Researcher: A tyrosine sits on a helix of the target, a YlbF family regulator from Marvinbryantia, with side chains of our 91-residue minibinder gathered around it.

The target sequence is: MQDTIDIYTKALIRVIQDSREYRAFCRAKNKVSGMPELKKQIDDYRTQVYRLQYEGDTETLYDRVQEFNTEHAQFRRDPLVNEYLNSELAVCRMLQKVAAGLADALDLDLDEVAQEIRS

The starting binder is: MSDDELVRIAFRRFFEYTQDEQPAIWALFKAWRDFKRALRKKPPDEEEVEEAAEELFEAIEEILESEDPDLREMGRQFYQAMERSLRKYRR

In silico complex, binder last:
Amino acid sequence: MQDTIDIYTKALIRVIQDSREYRAFCRAKNKVSGMPELKKQIDDYRTQVYRLQYEGDTETLYDRVQEFNTEHAQFRRDPLVNEYLNSELAVCRMLQKVAAGLADALDLDLDEVAQEIRS
Amino acid sequence: MSDDELVRIAFRRFFEYTQDEQPAIWALFKAWRDFKRALRKKPPDEEEVEEAAEELFEAIEEILESEDPDLREMGRQFYQAMERSLRKYRR
Repeated sequence: MQDTIDIYTKALIRVIQDSREYRAFCRAKNKVSGMPELKKQIDDYRTQVYRLQYEGDTETLYDRVQEFNTEHAQFRRDPLVNEYLNSELAVCRMLQKVAAGLADALDLDLDEVAQEIRS
Repeated sequence: MSDDELVRIAFRRFFEYTQDEQPAIWALFKAWRDFKRALRKKPPDEEEVEEAAEELFEAIEEILESEDPDLREMGRQFYQAMERSLRKYRR
């Protein structure tokens, strides 16, 4: 029985690997892999976005994000940065849909983990 | 859901969506900020509140047209929050 699940899992992985979303991400990843400084800048950017959301007062959040976007406007206009971030996001959303589909079909309450996150 | 939690969800969604959806989410967030700021003025400028509410409603409608159910749910939550705020303002 476990071996059967492994077979279907590998088939699903192959379908995902053949997807337009994954192939686009692989192309972006390969381009960035030769540019470790750009990869670090991408990672630093994502970390700053996380901190901005986590640390911000909602009253000033729009203005602080606007300032952040202005500071990073040239970075975000870089075609390779956009290719990487958008393609990675598309793959992540595809995986989220697969996980949600499985949870729904099996009547698993994964929303238990999605209780309001408090720091 | 509090208004603060809703605003944080919109910001998270802004960075989690592709460039095709980001402008609509950004417009919603800006319209909400402008709407809340108009309501907090003492006294509120009636024309400013009406303009901000109109822009907010338009931004919500665009979000509600999304094919993504998570964005449609966010739009519904903003609509409900807008309605509650307007009812309080008109009293």

How do they meet?

Modeller: That tyrosine is Y62. Binder helix 2 covers it and pairs arginines with target E59 and D63. Helix 1 lies against target V49, L61, V65 and F68 and reaches the loop around G56. All structures and binding effects here are computed estimates, which experiments would have to confirm.

Researcher: With that binder as the baseline, what comes of F to Y at position 14 and F to T at position 15?

Modeller: Predicted binding is stronger, and this variant becomes the baseline. Binder F14 only grazes target N69, whereas Y14, with its added hydroxyl, hydrogen-bonds to it. The small T15 keeps target V49 but loses V65 and F68. The new bond may outweigh the lost packing, though neither mutation is tested alone.

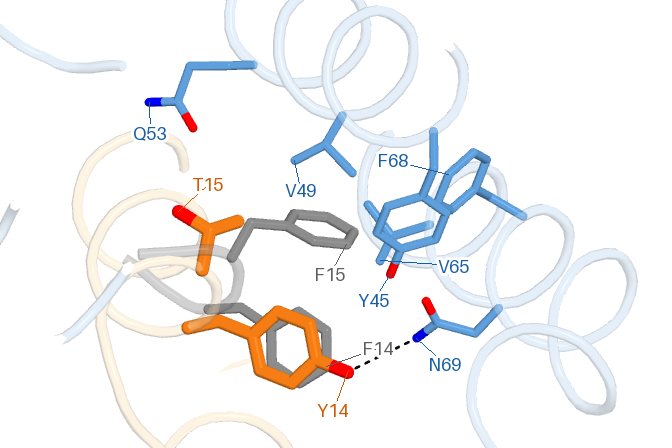
F to Y at position 14 and F to T at position 15, with old side chains gray, new ones orange, and target residues including V49 and N69 blue. Each close-up shows one of several predicted models, with close polar atoms joined by dashes; the discussion ignores those that don't recur across predictions.

Researcher: What about D to H at position 4, V to Y at position 7 and D to N at position 70?

Modeller: That scores far below the baseline, which stays. No reliable bound arrangement emerges, so the new contacts are unknown. In the baseline, binder D4 and V7 rest against target T58, D4 with a hydrogen bond, while binder D70 skims target R93. Bulky rings may fit poorly beside T58.

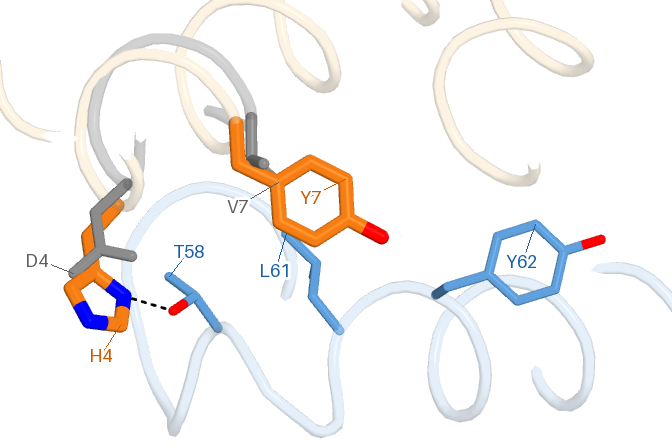
D to H at position 4 and V to Y at position 7, with target T58, L61 and Y62.

Researcher: And R to H at position 8 with Y to L at position 14?

Modeller: The modelled interaction gets much weaker, with no trustworthy placement, so both are dropped. Binder R8 hydrogen-bonds to the backbone of target Q53 and G56, which the shorter histidine probably cannot span. Leucine also lacks a hydroxyl to offer target N69.

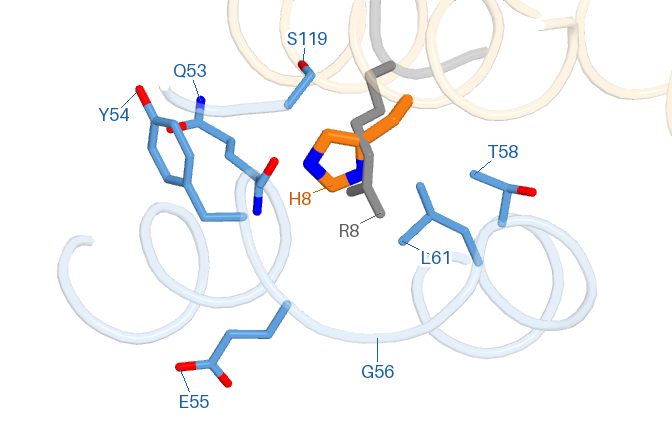
R to H at position 8, with target Q53, G56 and T58.

Researcher: How about R to Q at position 8, Y to Q at position 17 and F to G at position 29?

Modeller: It is a far poorer predicted binder and is set aside, its position on the target uncertain. Separate patches change together: binder R8 at the target loop, Y17 against target R93, and F29 over target L61 and Y62. Glycine may also destabilize helix 2.

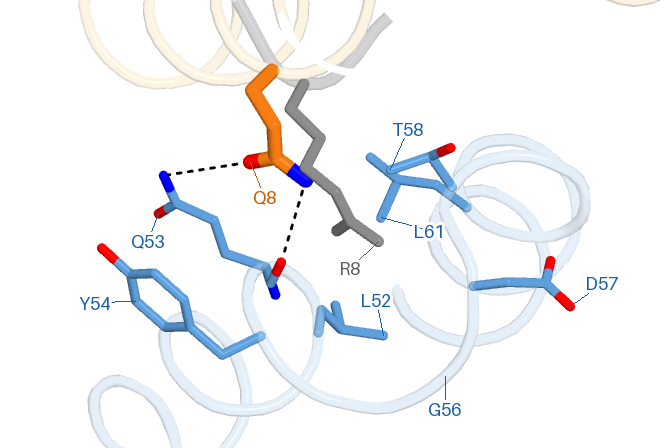
R to Q at position 8, with target Q53, G56 and L61.

Researcher: What do R to E at position 37 and R to W at position 40 do?

Modeller: The variant is predicted to bind more weakly, so the arginines stay. Binder R37 forms salt bridges with target E59 and D63, and R40 brushes target E59. Neither replacement holds a lasting contact. This acidic patch plausibly prefers a positive partner.

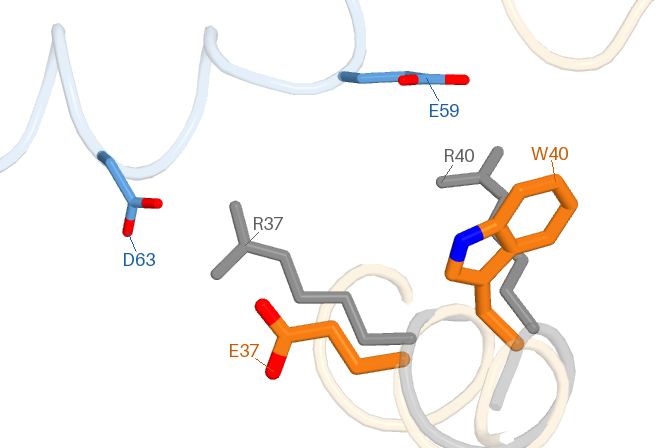
R to E at position 37 and R to W at position 40, with target E59 and D63.

Researcher: And W to S at position 26 with F to Y at position 29?

Modeller: Predicted binding is about the same, and the baseline holds. Binder W26 covers target Y62, V65 and Q66, while serine hardly reaches Y62 and Q66. Binder Y29 keeps target Y62 but loses L61, and binder R33 comes off Y62. The contacts do not explain why these losses cost so little.

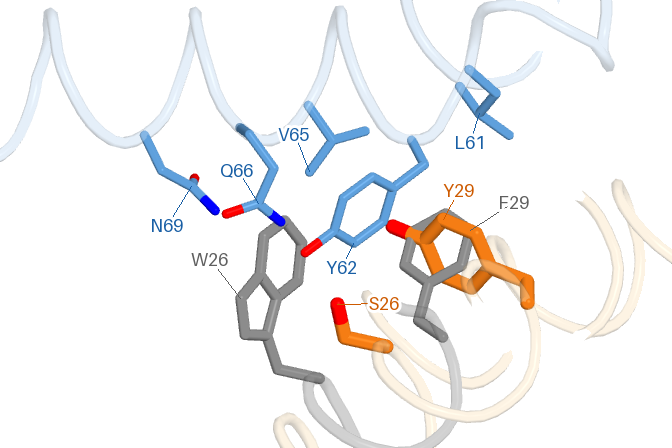
W to S at position 26 and F to Y at position 29, with target L61, Y62, V65 and Q66.

Researcher: What happens with F to V at position 11 and T to F at position 15?

Modeller: This scores above the baseline and replaces it. Binder V11 gives up target L52 but retains Q53, L61 and V65. The restored F15 extends from target V49 to L52, Q53, V65 and F68. Binder R8 also trades its backbone bond to target Q53 for bonds to L52 and E55. A smaller residue at 11 may let the ring one turn away settle into this largely hydrophobic patch.

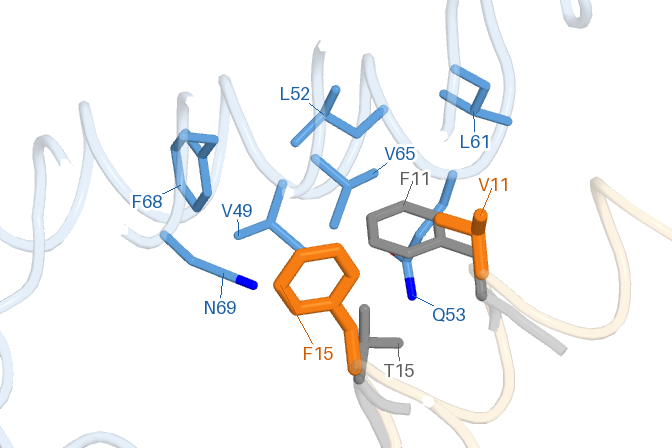
F to V at position 11 and T to F at position 15, with target V49, L52, V65 and F68.

Researcher: What of W to R at position 26, F to L at position 29 and E to A at position 62?

Modeller: It scores level with the baseline and is not adopted. Of the tryptophan's partners, binder R26 keeps only target Q66, and L29 just grazes target Y62. The binder's own position 62 has no persistent contact either way. Again, thinner aromatic packing here seems tolerated.

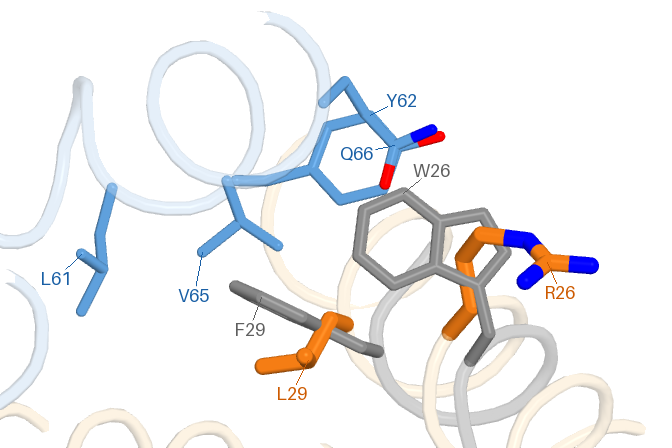
W to R at position 26 and F to L at position 29, with target Y62 and Q66.

Researcher: And E to S at position 16, T to E at position 18 and D to E at position 68?

Modeller: This variant is predicted to bind more tightly and becomes the baseline. The longer acid at binder position 68 switches its salt bridge from target R93 to K97. Binder position 16 stays marginal, and E18 touches target N86 more lightly than threonine does. Elsewhere, R8 gains target Y54 and V11 gains target L52. The new charge pairing may help, but its share is not isolated.

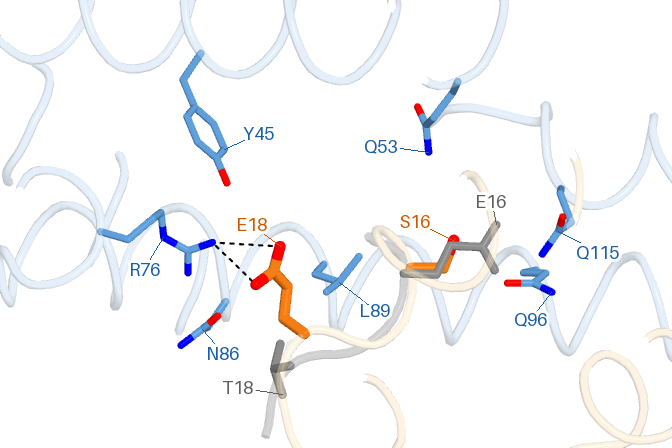
E to S at position 16 and T to E at position 18, with target N86, L89 and Q96.

Researcher: How do I to E at position 9 and W to F at position 26 fare?

Modeller: Predicted binding is weaker, so neither is kept. Binder F26 meets the same target residues as tryptophan, and E9 makes faint new contact with target Q115 and R118. Binder R8 slips off target E55 and T58, and V7 off target L61, which might outweigh gains elsewhere.

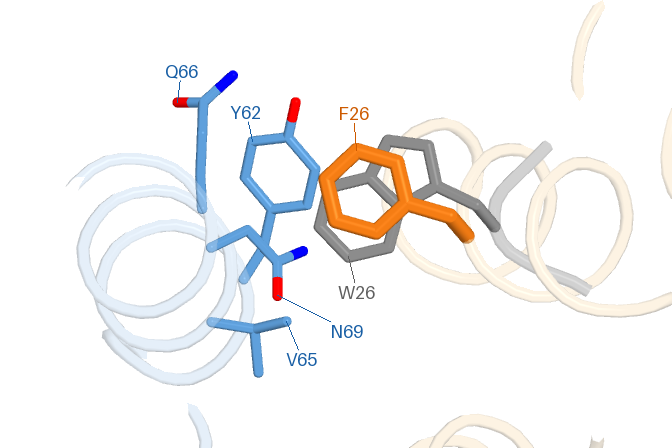
W to F at position 26, with target Y62, V65 and Q66.

Researcher: What about V to A at position 11 and E to D at position 68?

Modeller: That is a poorer predicted binder, and the baseline stands. Binder V11 touches target L52, Q53, L61 and V65, but alanine reaches only L61. Binder D68 swaps target K97 back for R93. Either shortening could be responsible.

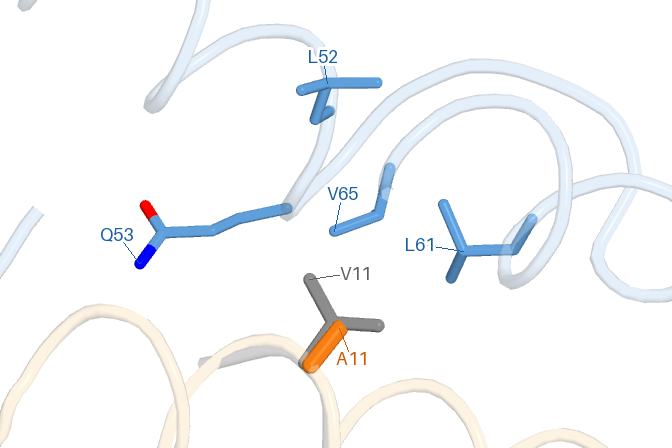
V to A at position 11, with target L52, Q53, L61 and V65.

Researcher: And R to E at position 12, Y to D at position 14 and F to Y at position 29?

Modeller: Predicted binding is far weaker, with no dependable complex, and the variant is discarded. In the baseline, binder R12 lies along target Q53 and Y54, Y14 bonds to target N69, and F29 covers target L61 and Y62. Since Y29 is tolerated in an earlier variant, suspicion falls on the new acids, which are shorter than the residues they replace and costly to bury.

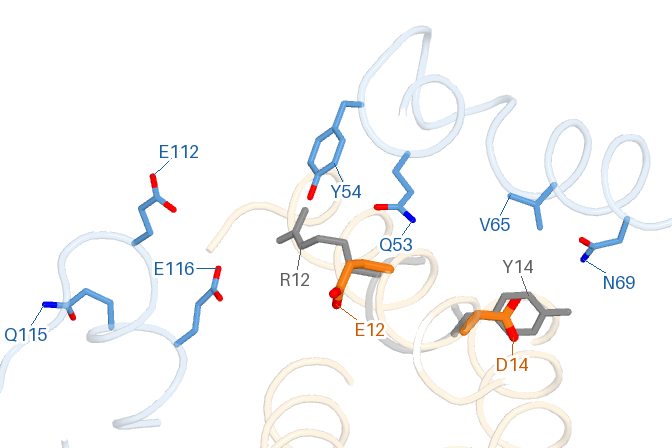
R to E at position 12 and Y to D at position 14, with target Q53, Y54 and N69.

Researcher: What follows from R to N at position 8 and E to D at position 68?

Modeller: The modelled interaction gets far weaker, so the baseline remains. Binder R8 hydrogen-bonds to the backbone of target L52, E55 and G56, whereas N8 merely brushes target Q53, T58 and L61. Binder D68 again moves from target K97 to R93. That mutation also appears in a milder decline, so losing arginine's reach and hydrogen-bond donors is probably the larger cost.

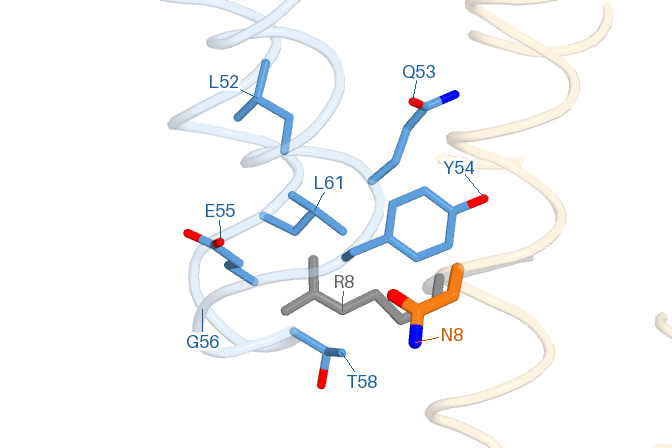
R to N at position 8, with target L52, E55 and G56.

Researcher: How about R to D at position 13, R to S at position 33 and E to V at position 68?

Modeller: It scores below the baseline and is not retained. Binder S33 still touches target Y62 but lacks the salt bridge to D63, and V68 loses the one to target K97. Position 13 stays off the interface, making the lost charge pairs the likelier cause.

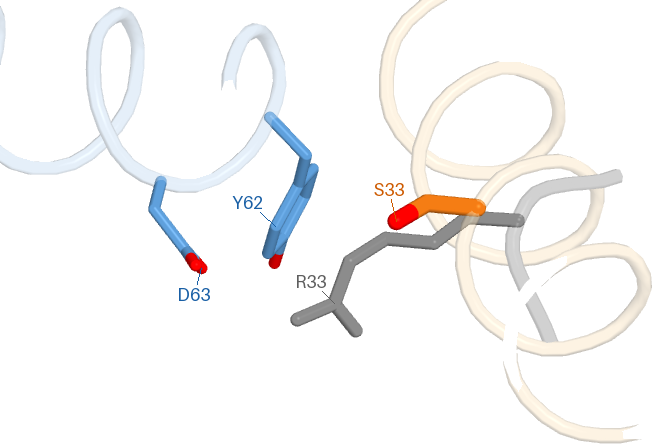
R to S at position 33, with target Y62 and D63.

Researcher: And R to Y at position 13, Y to R at position 17 and D to L at position 70?

Modeller: It is predicted to bind more weakly, leaving the baseline in place. Binder Y17 rests against target R93, and arginine there brings like charges together. Repulsion may outweigh new contacts from binder L70 to target L110 and binder E21 to target R93. Position 13 remains unengaged.

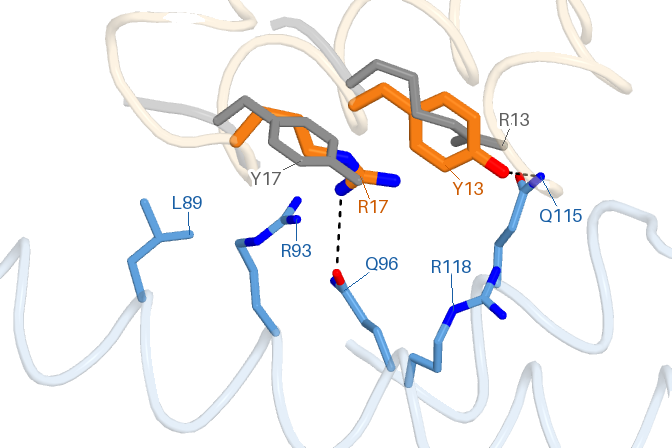
R to Y at position 13 and Y to R at position 17, with target L89, R93 and Q96.

Researcher: What about R to N at position 13 with F to Y at position 15?

Modeller: The modelled interaction is essentially unchanged, so neither carries forward. Binder Y15 keeps target V49, L52, V65 and F68, loses Q53 and adds a hydrogen bond to N69. Binder N13, like the arginine, has no stable partner. Either ring appears to suit the patch.

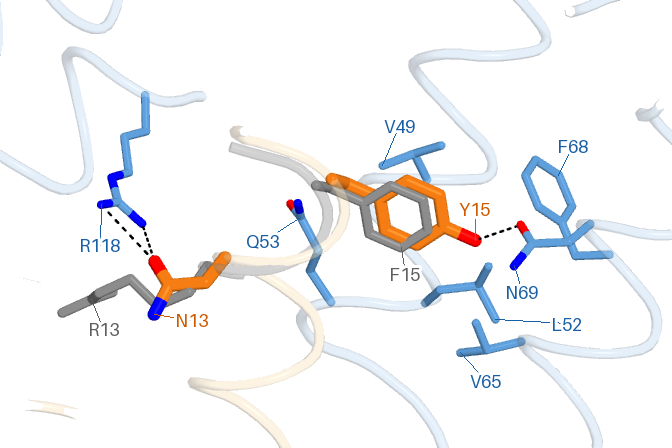
R to N at position 13 and F to Y at position 15, with target V49, F68 and N69.

Researcher: Which design is best overall?

Modeller: The current baseline, a far better predicted binder than the start, with a confidently modelled interface. It carries F to V at position 11, F to Y at position 14, E to S at position 16, T to E at position 18 and D to E at position 68.

Its sequence is: MSDDELVRIAVRRYFSYEQDEQPAIWALFKAWRDFKRALRKKPPDEEEVEEAAEELFEAIEEILESEEPDLREMGRQFYQAMERSLRKYRR

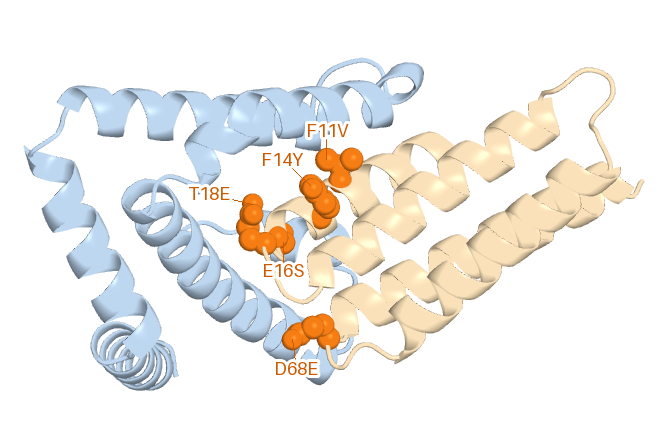
The final complex, with the target pale blue, the binder pale orange and side chains that differ from the start as orange spheres.

Researcher: So what does this target want from a binder?

Modeller: The mutations come in groups, so individual roles are inferred. The predictions most clearly favor arginine at binder position 8, bonding to the target backbone around G56. Along that helix they favor valine at 11 with an aromatic ring at 15 over the hydrophobic patch, and tyrosine at 14 for target N69. Around these, they favor complementary charges: arginines at 33 and 37 for target D63, and glutamate at 68 for target K97. The binder's rings at 26 and 29 seem more negotiable, despite covering target Y62.

They disfavor shorter side chains at binder position 8, alanine at 11, acids at 12, 14 or 37, bulky rings at 4 and 7, and a positive charge at 17 beside target R93.